# Antibody variants against the molybdopterin synthase sulfur carrier subunit

The target is the molybdopterin synthase sulfur carrier subunit from Alteromonadaceae: MITVKTFAQVRELSGCGQLQVPFEAGLDVASLILRLQQQSPAWHDALEGTVLCAVNQTLCDSSALLNENDEVAFFPPVTGG

The starting Fv, with heavy (H:) and light (L:) chains each numbered sequentially: VH: QVQLQESGPGLVKPSETLSLTCTVSGFSGKYYYDHWVRQAPGKGLEWLGVIDDGGVTIVNTPFTSRLTISVDTSKNQFSLKLSSVTAADTAVYYCARQDDDGDIHWGQGTLVTVSS VL: EIVLTQSPDFQSVTPKEKVTITCRASQSVEKGFHWYQQKPDQSPKLLIKHADELESGIPSRFSGSGSGTDFTLTINSLEAEDAATYYCQQGYYVAWTFGQGTKLEIK

Computed backbone of the complex, before any changes:
Amino acid sequence: MITVKTFAQVRELSGCGQLQVPFEAGLDVASLILRLQQQSPAWHDALEGTVLCAVNQTLCDSSALLNENDEVAFFPPVTGG
Amino acid sequence: QVQLQESGPGLVKPSETLSLTCTVSGFSGKYYYDHWVRQAPGKGLEWLGVIDDGGVTIVNTPFTSRLTISVDTSKNQFSLKLSSVTAADTAVYYCARQDDDGDIHWGQGTLVTVSS
Amino acid sequence: EIVLTQSPDFQSVTPKEKVTITCRASQSVEKGFHWYQQKPDQSPKLLIKHADELESGIPSRFSGSGSGTDFTLTINSLEAEDAATYYCQQGYYVAWTFGQGTKLEIK
Repeated sequence: MITVKTFAQVRELSGCGQLQVPFEAGLDVASLILRLQQQSPAWHDALEGTVLCAVNQTLCDSSALLNENDEVAFFPPVTGG
Repeated sequence: QVQLQESGPGLVKPSETLSLTCTVSGFSGKYYYDHWVRQAPGKGLEWLGVIDDGGVTIVNTPFTSRLTISVDTSKNQFSLKLSSVTAADTAVYYCARQDDDGDIHWGQGTLVTVSS
Repeated sequence: EIVLTQSPDFQSVTPKEKVTITCRASQSVEKGFHWYQQKPDQSPKLLIKHADELESGIPSRFSGSGSGTDFTLTINSLEAEDAATYYCQQGYYVAWTFGQGTKLEIK
């Protein structure tokens, strides 16, 4: 299982602060995003555009490979005035 | 007025754990990001990590094995633990809170010396 | 990682001159960008927030400009008290980065 966590506005838009996603060999962050976006329009909107990710509390790009029991966090850019 | 104050021991022995707490007052925002930054003597500013209002953390890559950031929302506090310290961890440590408008509120900093 | 590169690393300057310090981000940070001044044996002090907003209590000879990847700090008429190290910082992403610093010295 992969644990997914969301920051701030990603949490608000998706309506979900944390969930578990089944692990499968070859899963990467890009594929995880697509799988989440297919769950609902809310997830699609929450992960659209510039969303950053971390795996096991370390920043990554979307090509990062996942392992069983990894923690993935998604967060928006912080808007400024 | 938003105020942040670092607290913790100023002296830590090598191989032990450096532990700091930041207390926040006067903040009323809904979403925020709590950061730790340090500056070793004669060196630049080094970002250590962040924890948000929901308890989600990101740690700077060099610190992934040694650094833990936690929050206690009931006390309006967030904390840093850095394990297995050496003299290279001697620095002034700063806490900061960034709101969702991007404004940053800094603590005054606290010197932590790692020495026998 | 967003790398911030400052120029110059050091500058020796004469009072009353205009001084320009630049910082380049490796990818766009929009206006989530800030400038700090640090004098010897002191903590860093926020000068400019959100690329171009002067912090309260900072003299008007300081100004900032830029958006995206290229940012400039300007001191219009340098005073002797402005001898310090200057840092740029991006906070557009939750993983912050800082420039390496620019040291200004008075001739």

All structures and binding outcomes here come from computational prediction, not from measurement.

## Candidate 1: H:D52F + L:E53S

In the starting design, our first reference, H:D52 in CDR-H2 lies against target F7 (target residues carry no prefix), hydrogen-bonds to the A8 backbone and forms a salt bridge with R11. L:E53 in CDR-L2 only grazes G81.

Predicted binding is far weaker, and the Fv cannot be placed reliably. Losing the aspartate's polar bonds is the likelier cause, though the mutations are not separated.

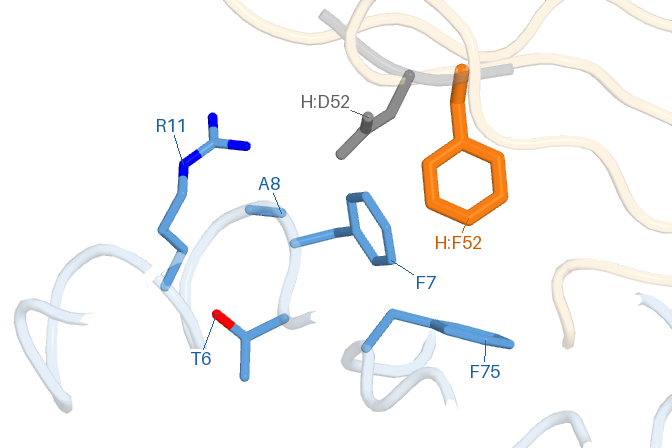
H:D52F near F7, A8 and R11, with the old side chain gray, the new one orange and target residues blue. Here and below, any dashes link polar atoms that lie close in one sampled model; a bond that most other predictions lack is treated as absent in the text.

## Candidate 2: H:D101Y + L:V94P

H:D101 in CDR-H3 brushes the target's tail, T79 to G81, while L:V94 in CDR-L3 rests on F75.

The pair gives much stronger predicted binding and becomes the reference. The tyrosine still only skims the tail, and the proline stays on F75. Elsewhere, H:V56 reaches G17, and backbone hydrogen bonds link H:T57 to K5 and L:E1 to Q57, while some heavy-chain packing on F75 and V78 disappears. Proline may stiffen its loop, or removing an acid near the target's C-terminus may help; neither mutation can be credited alone.

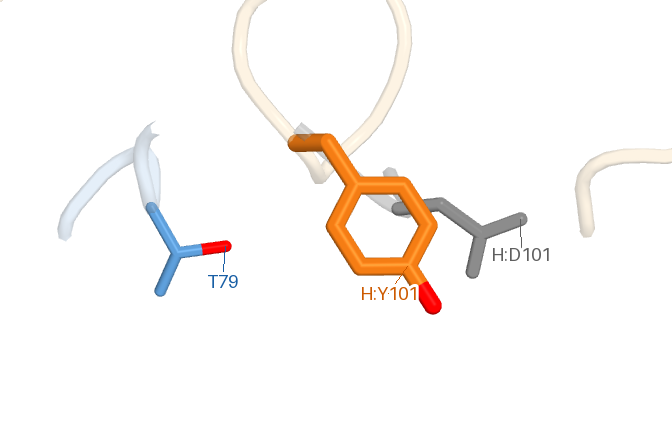
H:D101Y beside target T79.

## Candidate 3: L:A95L

L:A95 in CDR-L3 makes only glancing contact with Q57.

With leucine, predicted binding is stronger, and this is the new reference. The longer side chain packs against Q57 and F75, probably filling space that a methyl group leaves open. H:Y33 gains contact with A8, although L:E1 loses its bond to Q57 and L:Y93 leaves A54 and Q57.

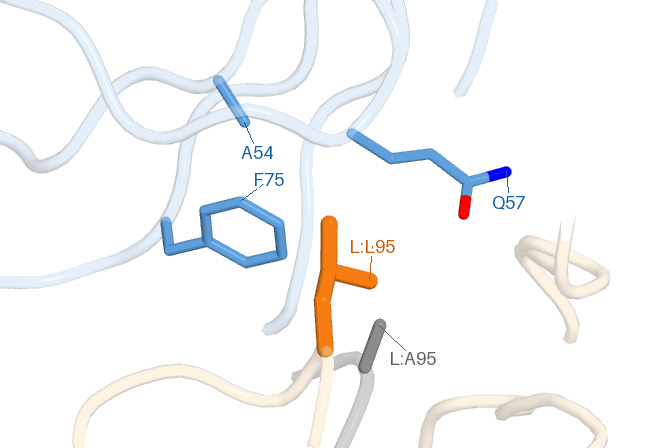
L:A95L with target A54, Q57 and F75.

## Candidate 4: H:Y31R

H:Y31 in CDR-H1 covers A8, Q9 and E12 and hydrogen-bonds to E12.

Predicted binding weakens sharply, so the tyrosine stays. Arginine forms a salt bridge with E12 and still touches Q9, but gives up A8, while H:K30 loses its own bridge to E12. A complementary charge apparently cannot replace a ring lying across the start of this helix.

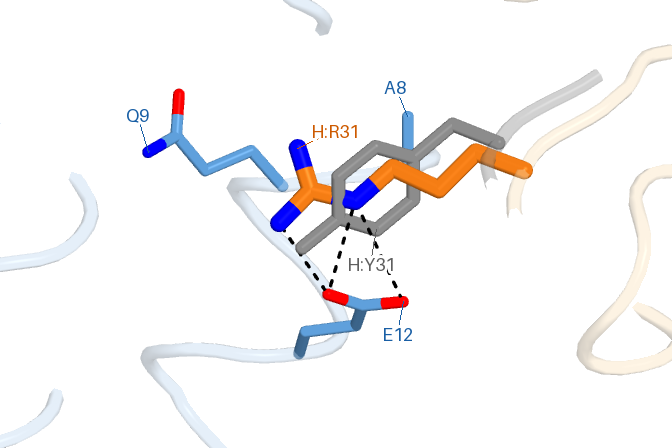
H:Y31R with target A8, Q9 and E12.

## Candidate 5: H:D52S

This mutation alone shortens the CDR-H2 residue that engages F7, the A8 backbone and R11.

The result is far weaker predicted binding, with no dependable pose, and the reference stands. Serine is polar, but presumably lacks the reach and charge to hold the backbone and the arginine together.

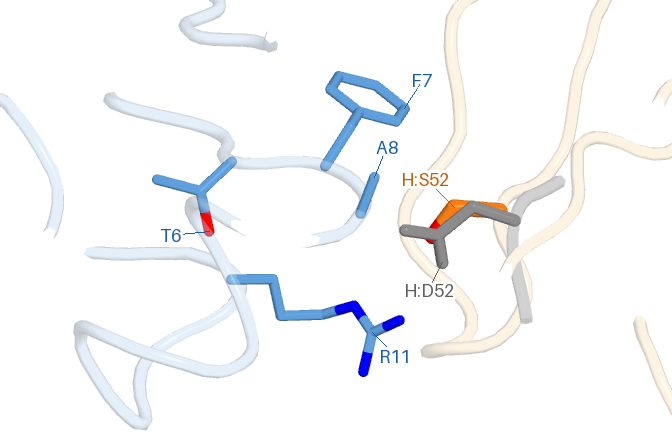
H:D52S with target F7, A8 and R11.

## Candidate 6: H:I58N + L:K31S

H:I58 in CDR-H2 sits against F7 and Q57; L:K31 in CDR-L1 has no consistent contact with the target.

Binding is predicted to be weaker, and neither mutation is kept. The asparagine retains F7 and hydrogen-bonds to K5 but loses Q57, while the serine remains disengaged. The new bond may not repay the lost hydrophobic surface, though an indirect light-chain effect is possible.

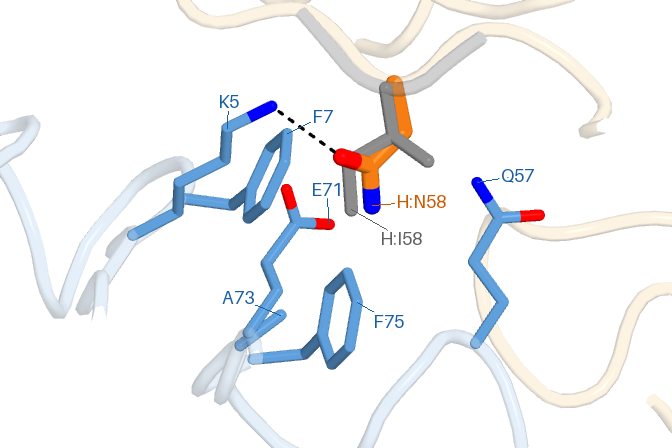
H:I58N among target K5, F7 and Q57.

## Candidate 7: H:Y101S

The CDR-H3 tyrosine introduced in candidate 2 lightly touches T79 and G80.

Predicted binding is essentially unchanged, and the reference keeps its tyrosine. Serine makes similarly faint contacts with V78, G80 and G81. The ring thus seems dispensable, leaving L:P94 or removal of the aspartate as explanations for that earlier gain.

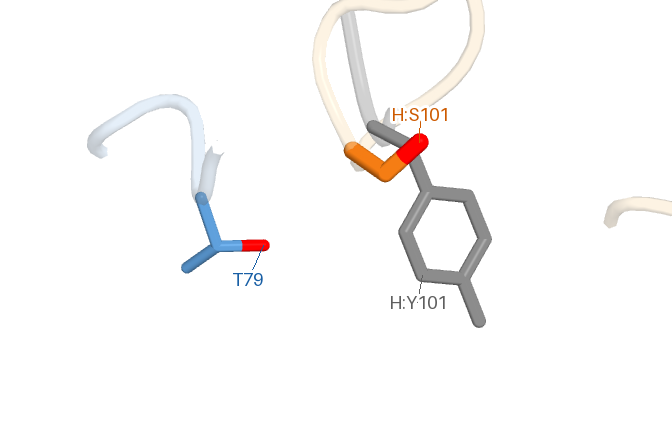
H:Y101S beside target T79.

## Candidate 8: H:D52N + H:D53E

Both CDR-H2 aspartates form salt bridges with R11, and H:D52 also contacts F7 and the A8 backbone.

Predicted binding becomes much weaker, and the pair is dropped. No trustworthy pose emerges. Asparagine preserves size but removes charge, which suggests that H:D52 needs its carboxylate, although the longer glutamate next door could contribute.

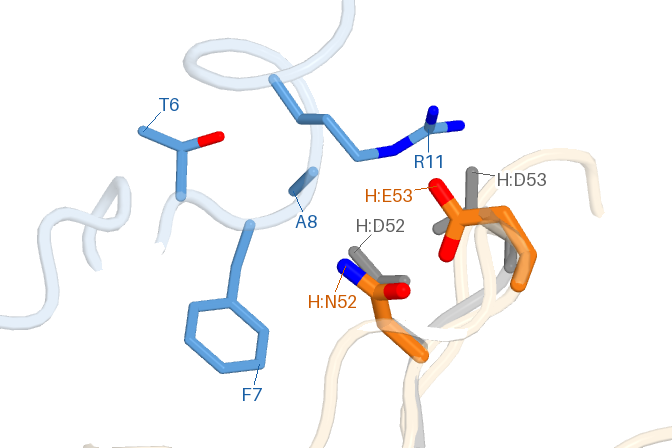
H:D52N + H:D53E with target F7, A8 and R11.

## Candidate 9: L:Y93K

L:Y93 in CDR-L3 leans on L59 and F75.

Lysine makes predicted binding far weaker and is not retained. It touches L52 instead, while neighboring L:Y92 loses L52 and L59, and H:Y33 loses A8. This hydrophobic patch probably offers a charged group little compensation for shedding its water.

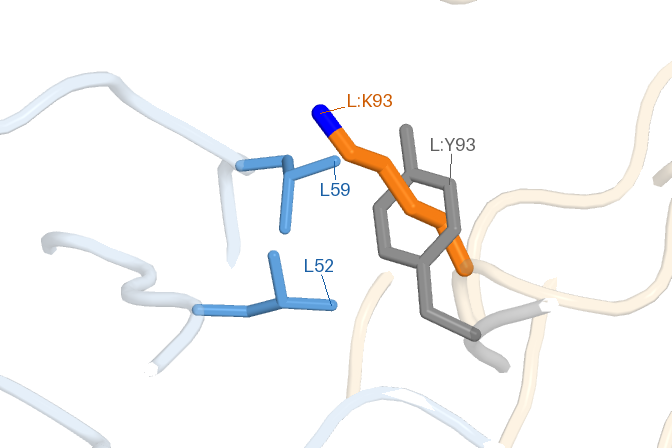
L:Y93K near target L52 and L59, with the old binder superposed on the new pose.

## Candidate 10: H:D52K + H:V59Y

In CDR-H2, H:D52 holds F7, A8 and R11, and H:V59 makes a backbone hydrogen bond to Q57.

This candidate has much weaker predicted binding and no credible docked arrangement, so the reference holds. Lysine would put a positive charge beside R11. That fits the other replacements of H:D52, all of which remove the acid, but the role of H:V59Y is unresolved.

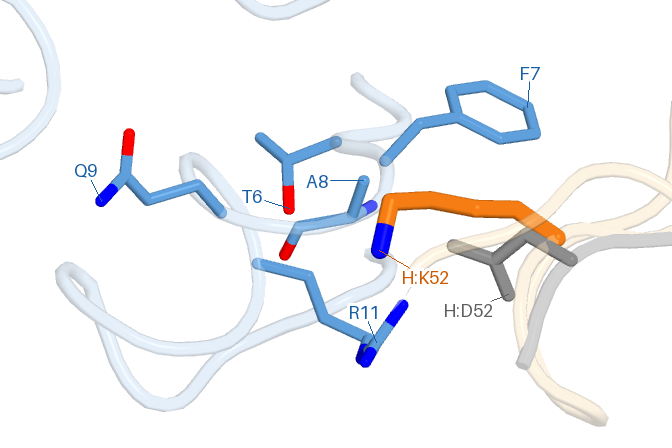
H:D52K near target F7, A8 and R11, with the variant superposed on the earlier design's pose.

## Candidate 11: H:I58F + L:Y92L

H:I58 contacts F7 and Q57, while L:Y92 in CDR-L3 lies over L52 and L59.

Together the mutations greatly weaken predicted binding, and both are discarded. Phenylalanine adds K5, E71 and A73 to the isoleucine's contacts, whereas leucine scarcely reaches L52, L59 and V78. The cost could come from lost light-chain packing, from a bulky ring beside charged residues, or both.

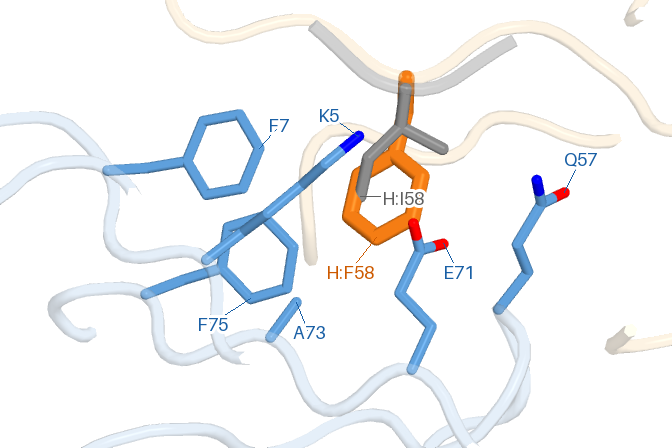
H:I58F among target K5, F7, Q57, E71 and A73.

## Candidate 12: H:G54Y

H:G54 in CDR-H2 is just within reach of R11.

Predicted binding is far weaker, so glycine remains. The tyrosine packs against R11 and new contacts form with V78 and G80, but H:D52 loses its hydrogen bond to A8, and H:Y33 also leaves A8. A large side chain here probably distorts the loop or displaces it from the target.

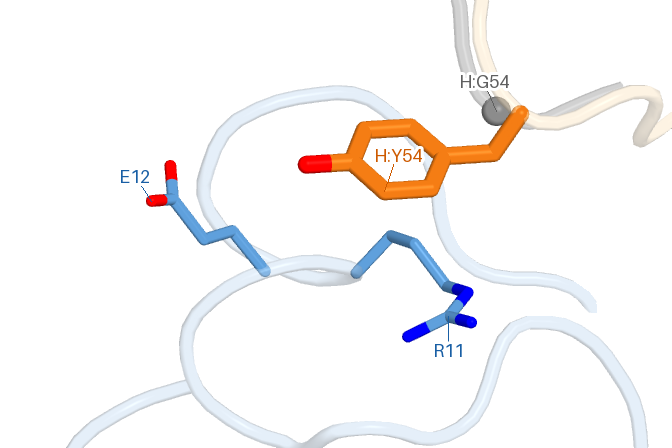
H:G54Y with target R11 and E12.

## Candidate 13: L:Y93I

Isoleucine replaces the CDR-L3 tyrosine that rests on L59 and F75.

Stronger predicted binding makes this candidate the reference. L:I93 keeps both contacts and adds L52. A branched, wholly nonpolar side chain seems to fit this patch better than either tyrosine or lysine.

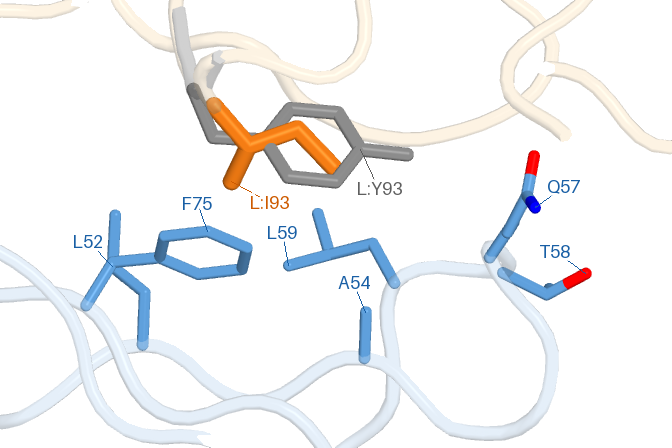
L:Y93I among target L52, L59 and F75.

## Candidate 14: H:V56K

H:V56 in CDR-H2 nestles against K5, F7 and G17.

Binding is predicted to be much weaker, and valine is kept. Lysine retains F7 and G17 and hydrogen-bonds to Q18, but leaves K5. Contacts with V78 appear elsewhere, while L:I93 loses L52. Repulsion from K5 and the loss of compact nonpolar packing are plausible causes.

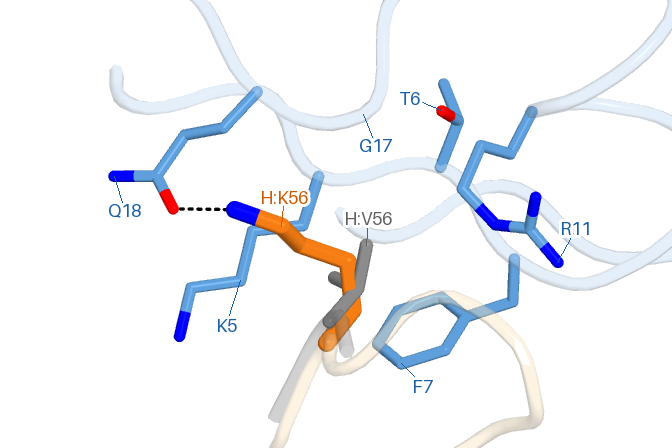
H:V56K with target K5, F7, G17 and Q18.

## Candidate 15: H:K30Y

H:K30 in CDR-H1 forms a salt bridge with E12.

Predicted binding stays about level, and the reference is unchanged. The tyrosine finds no lasting contact, so the bridge appears to be worth little, as is common for ion pairs exposed to water.

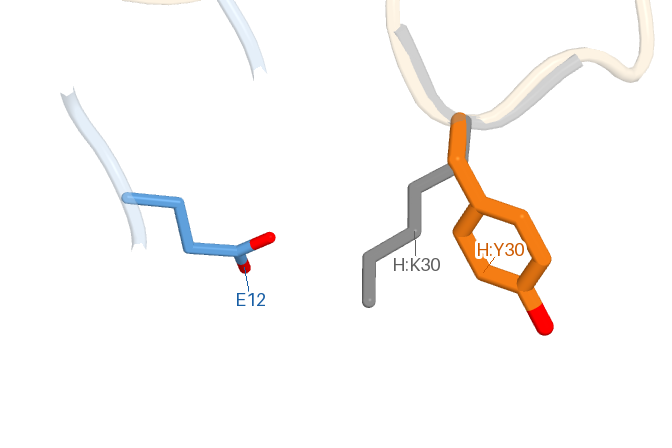
H:K30Y beside target E12.

## Candidate 16: L:L95A

This reverses candidate 3, now with L:I93 present, trimming the leucine that contacts Q57 and F75.

The reversal yields weaker predicted binding, so leucine stays. Alanine touches Q57 but not F75, and L:I93 loses L52. The leucine may therefore both cover F75 and help seat the rest of CDR-L3.

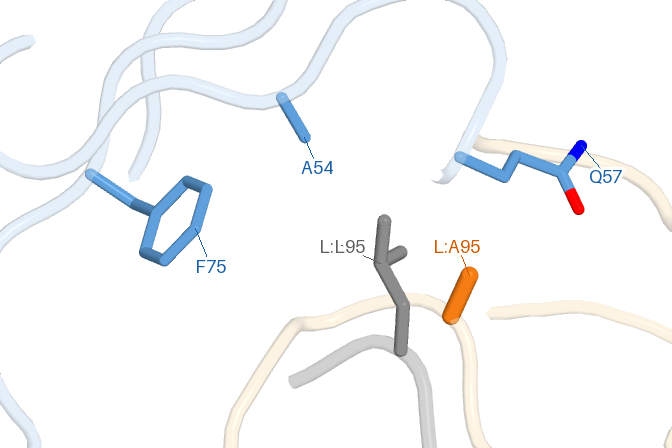
L:L95A with target A54, Q57 and F75.

## Candidate 17: H:D53G + H:T57N

In CDR-H2, H:D53 pairs with R11, and H:T57 makes a backbone hydrogen bond to K5.

There is no appreciable change in predicted binding, and the pair is not adopted. Glycine gives up the salt bridge, H:D52 gains packing against R11, and asparagine preserves the backbone bond. Unless the mutations offset each other, the second acid at R11 is optional.

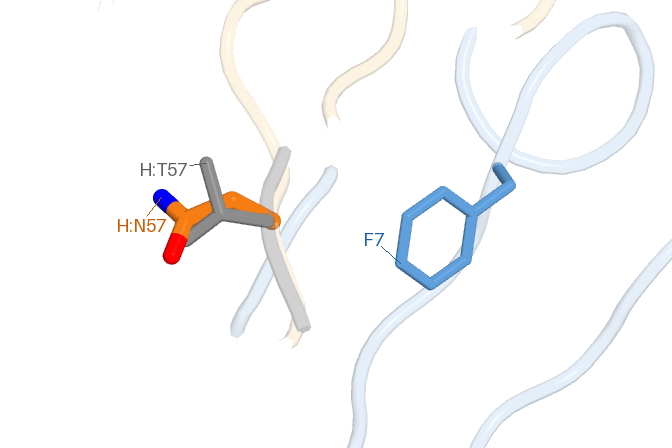
H:T57N beside target F7.

## The final design and what the target wants

The best design is candidate 13, carrying H:D101Y + L:Y93I + L:V94P + L:A95L. Its predicted binding is far stronger than that of the start, and its interface is modelled with confidence.

Its sequence: VH: QVQLQESGPGLVKPSETLSLTCTVSGFSGKYYYDHWVRQAPGKGLEWLGVIDDGGVTIVNTPFTSRLTISVDTSKNQFSLKLSSVTAADTAVYYCARQDDYGDIHWGQGTLVTVSS VL: EIVLTQSPDFQSVTPKEKVTITCRASQSVEKGFHWYQQKPDQSPKLLIKHADELESGIPSRFSGSGSGTDFTLTINSLEAEDAATYYCQQGYIPLWTFGQGTKLEIK

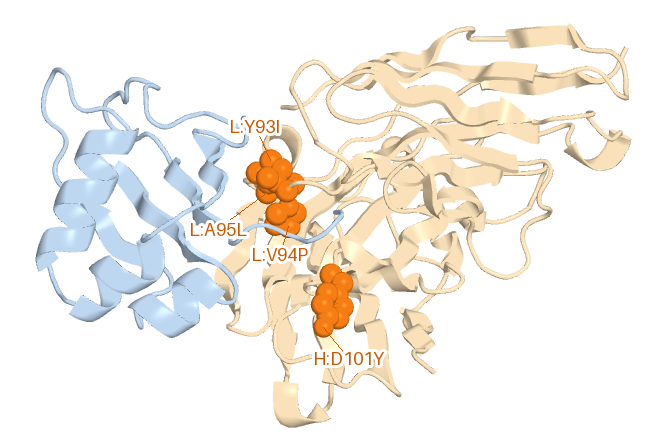
The final complex, with the target pale blue, the binder pale orange and side chains that differ from the start as orange spheres.

On the heavy chain, the predictions favor an aspartate, H:D52, that joins the A8 backbone to R11, and an aromatic ring, H:Y31, across A8, Q9 and E12. They prefer the small H:G54 to a bulky ring, and aliphatic side chains around F7: H:V56 and, less certainly, H:I58.

On the light chain, they favor nonpolar coverage of L52, L59 and F75. L:I93 and L:L95 each have support from single mutations, whereas L:Y92 and L:P94 are tested only in pairs. By comparison, H:K30, H:D53, H:T57 and H:Y101 all tolerate at least one replacement.

The changes to avoid, by these predictions, are removing the H:D52 carboxylate, adding bulk at H:G54, shrinking L:L95, and putting positive charges in place of H:Y31, H:V56 or L:I93. In these variants, a new hydrogen bond or salt bridge does not make up for losing well-fitted packing.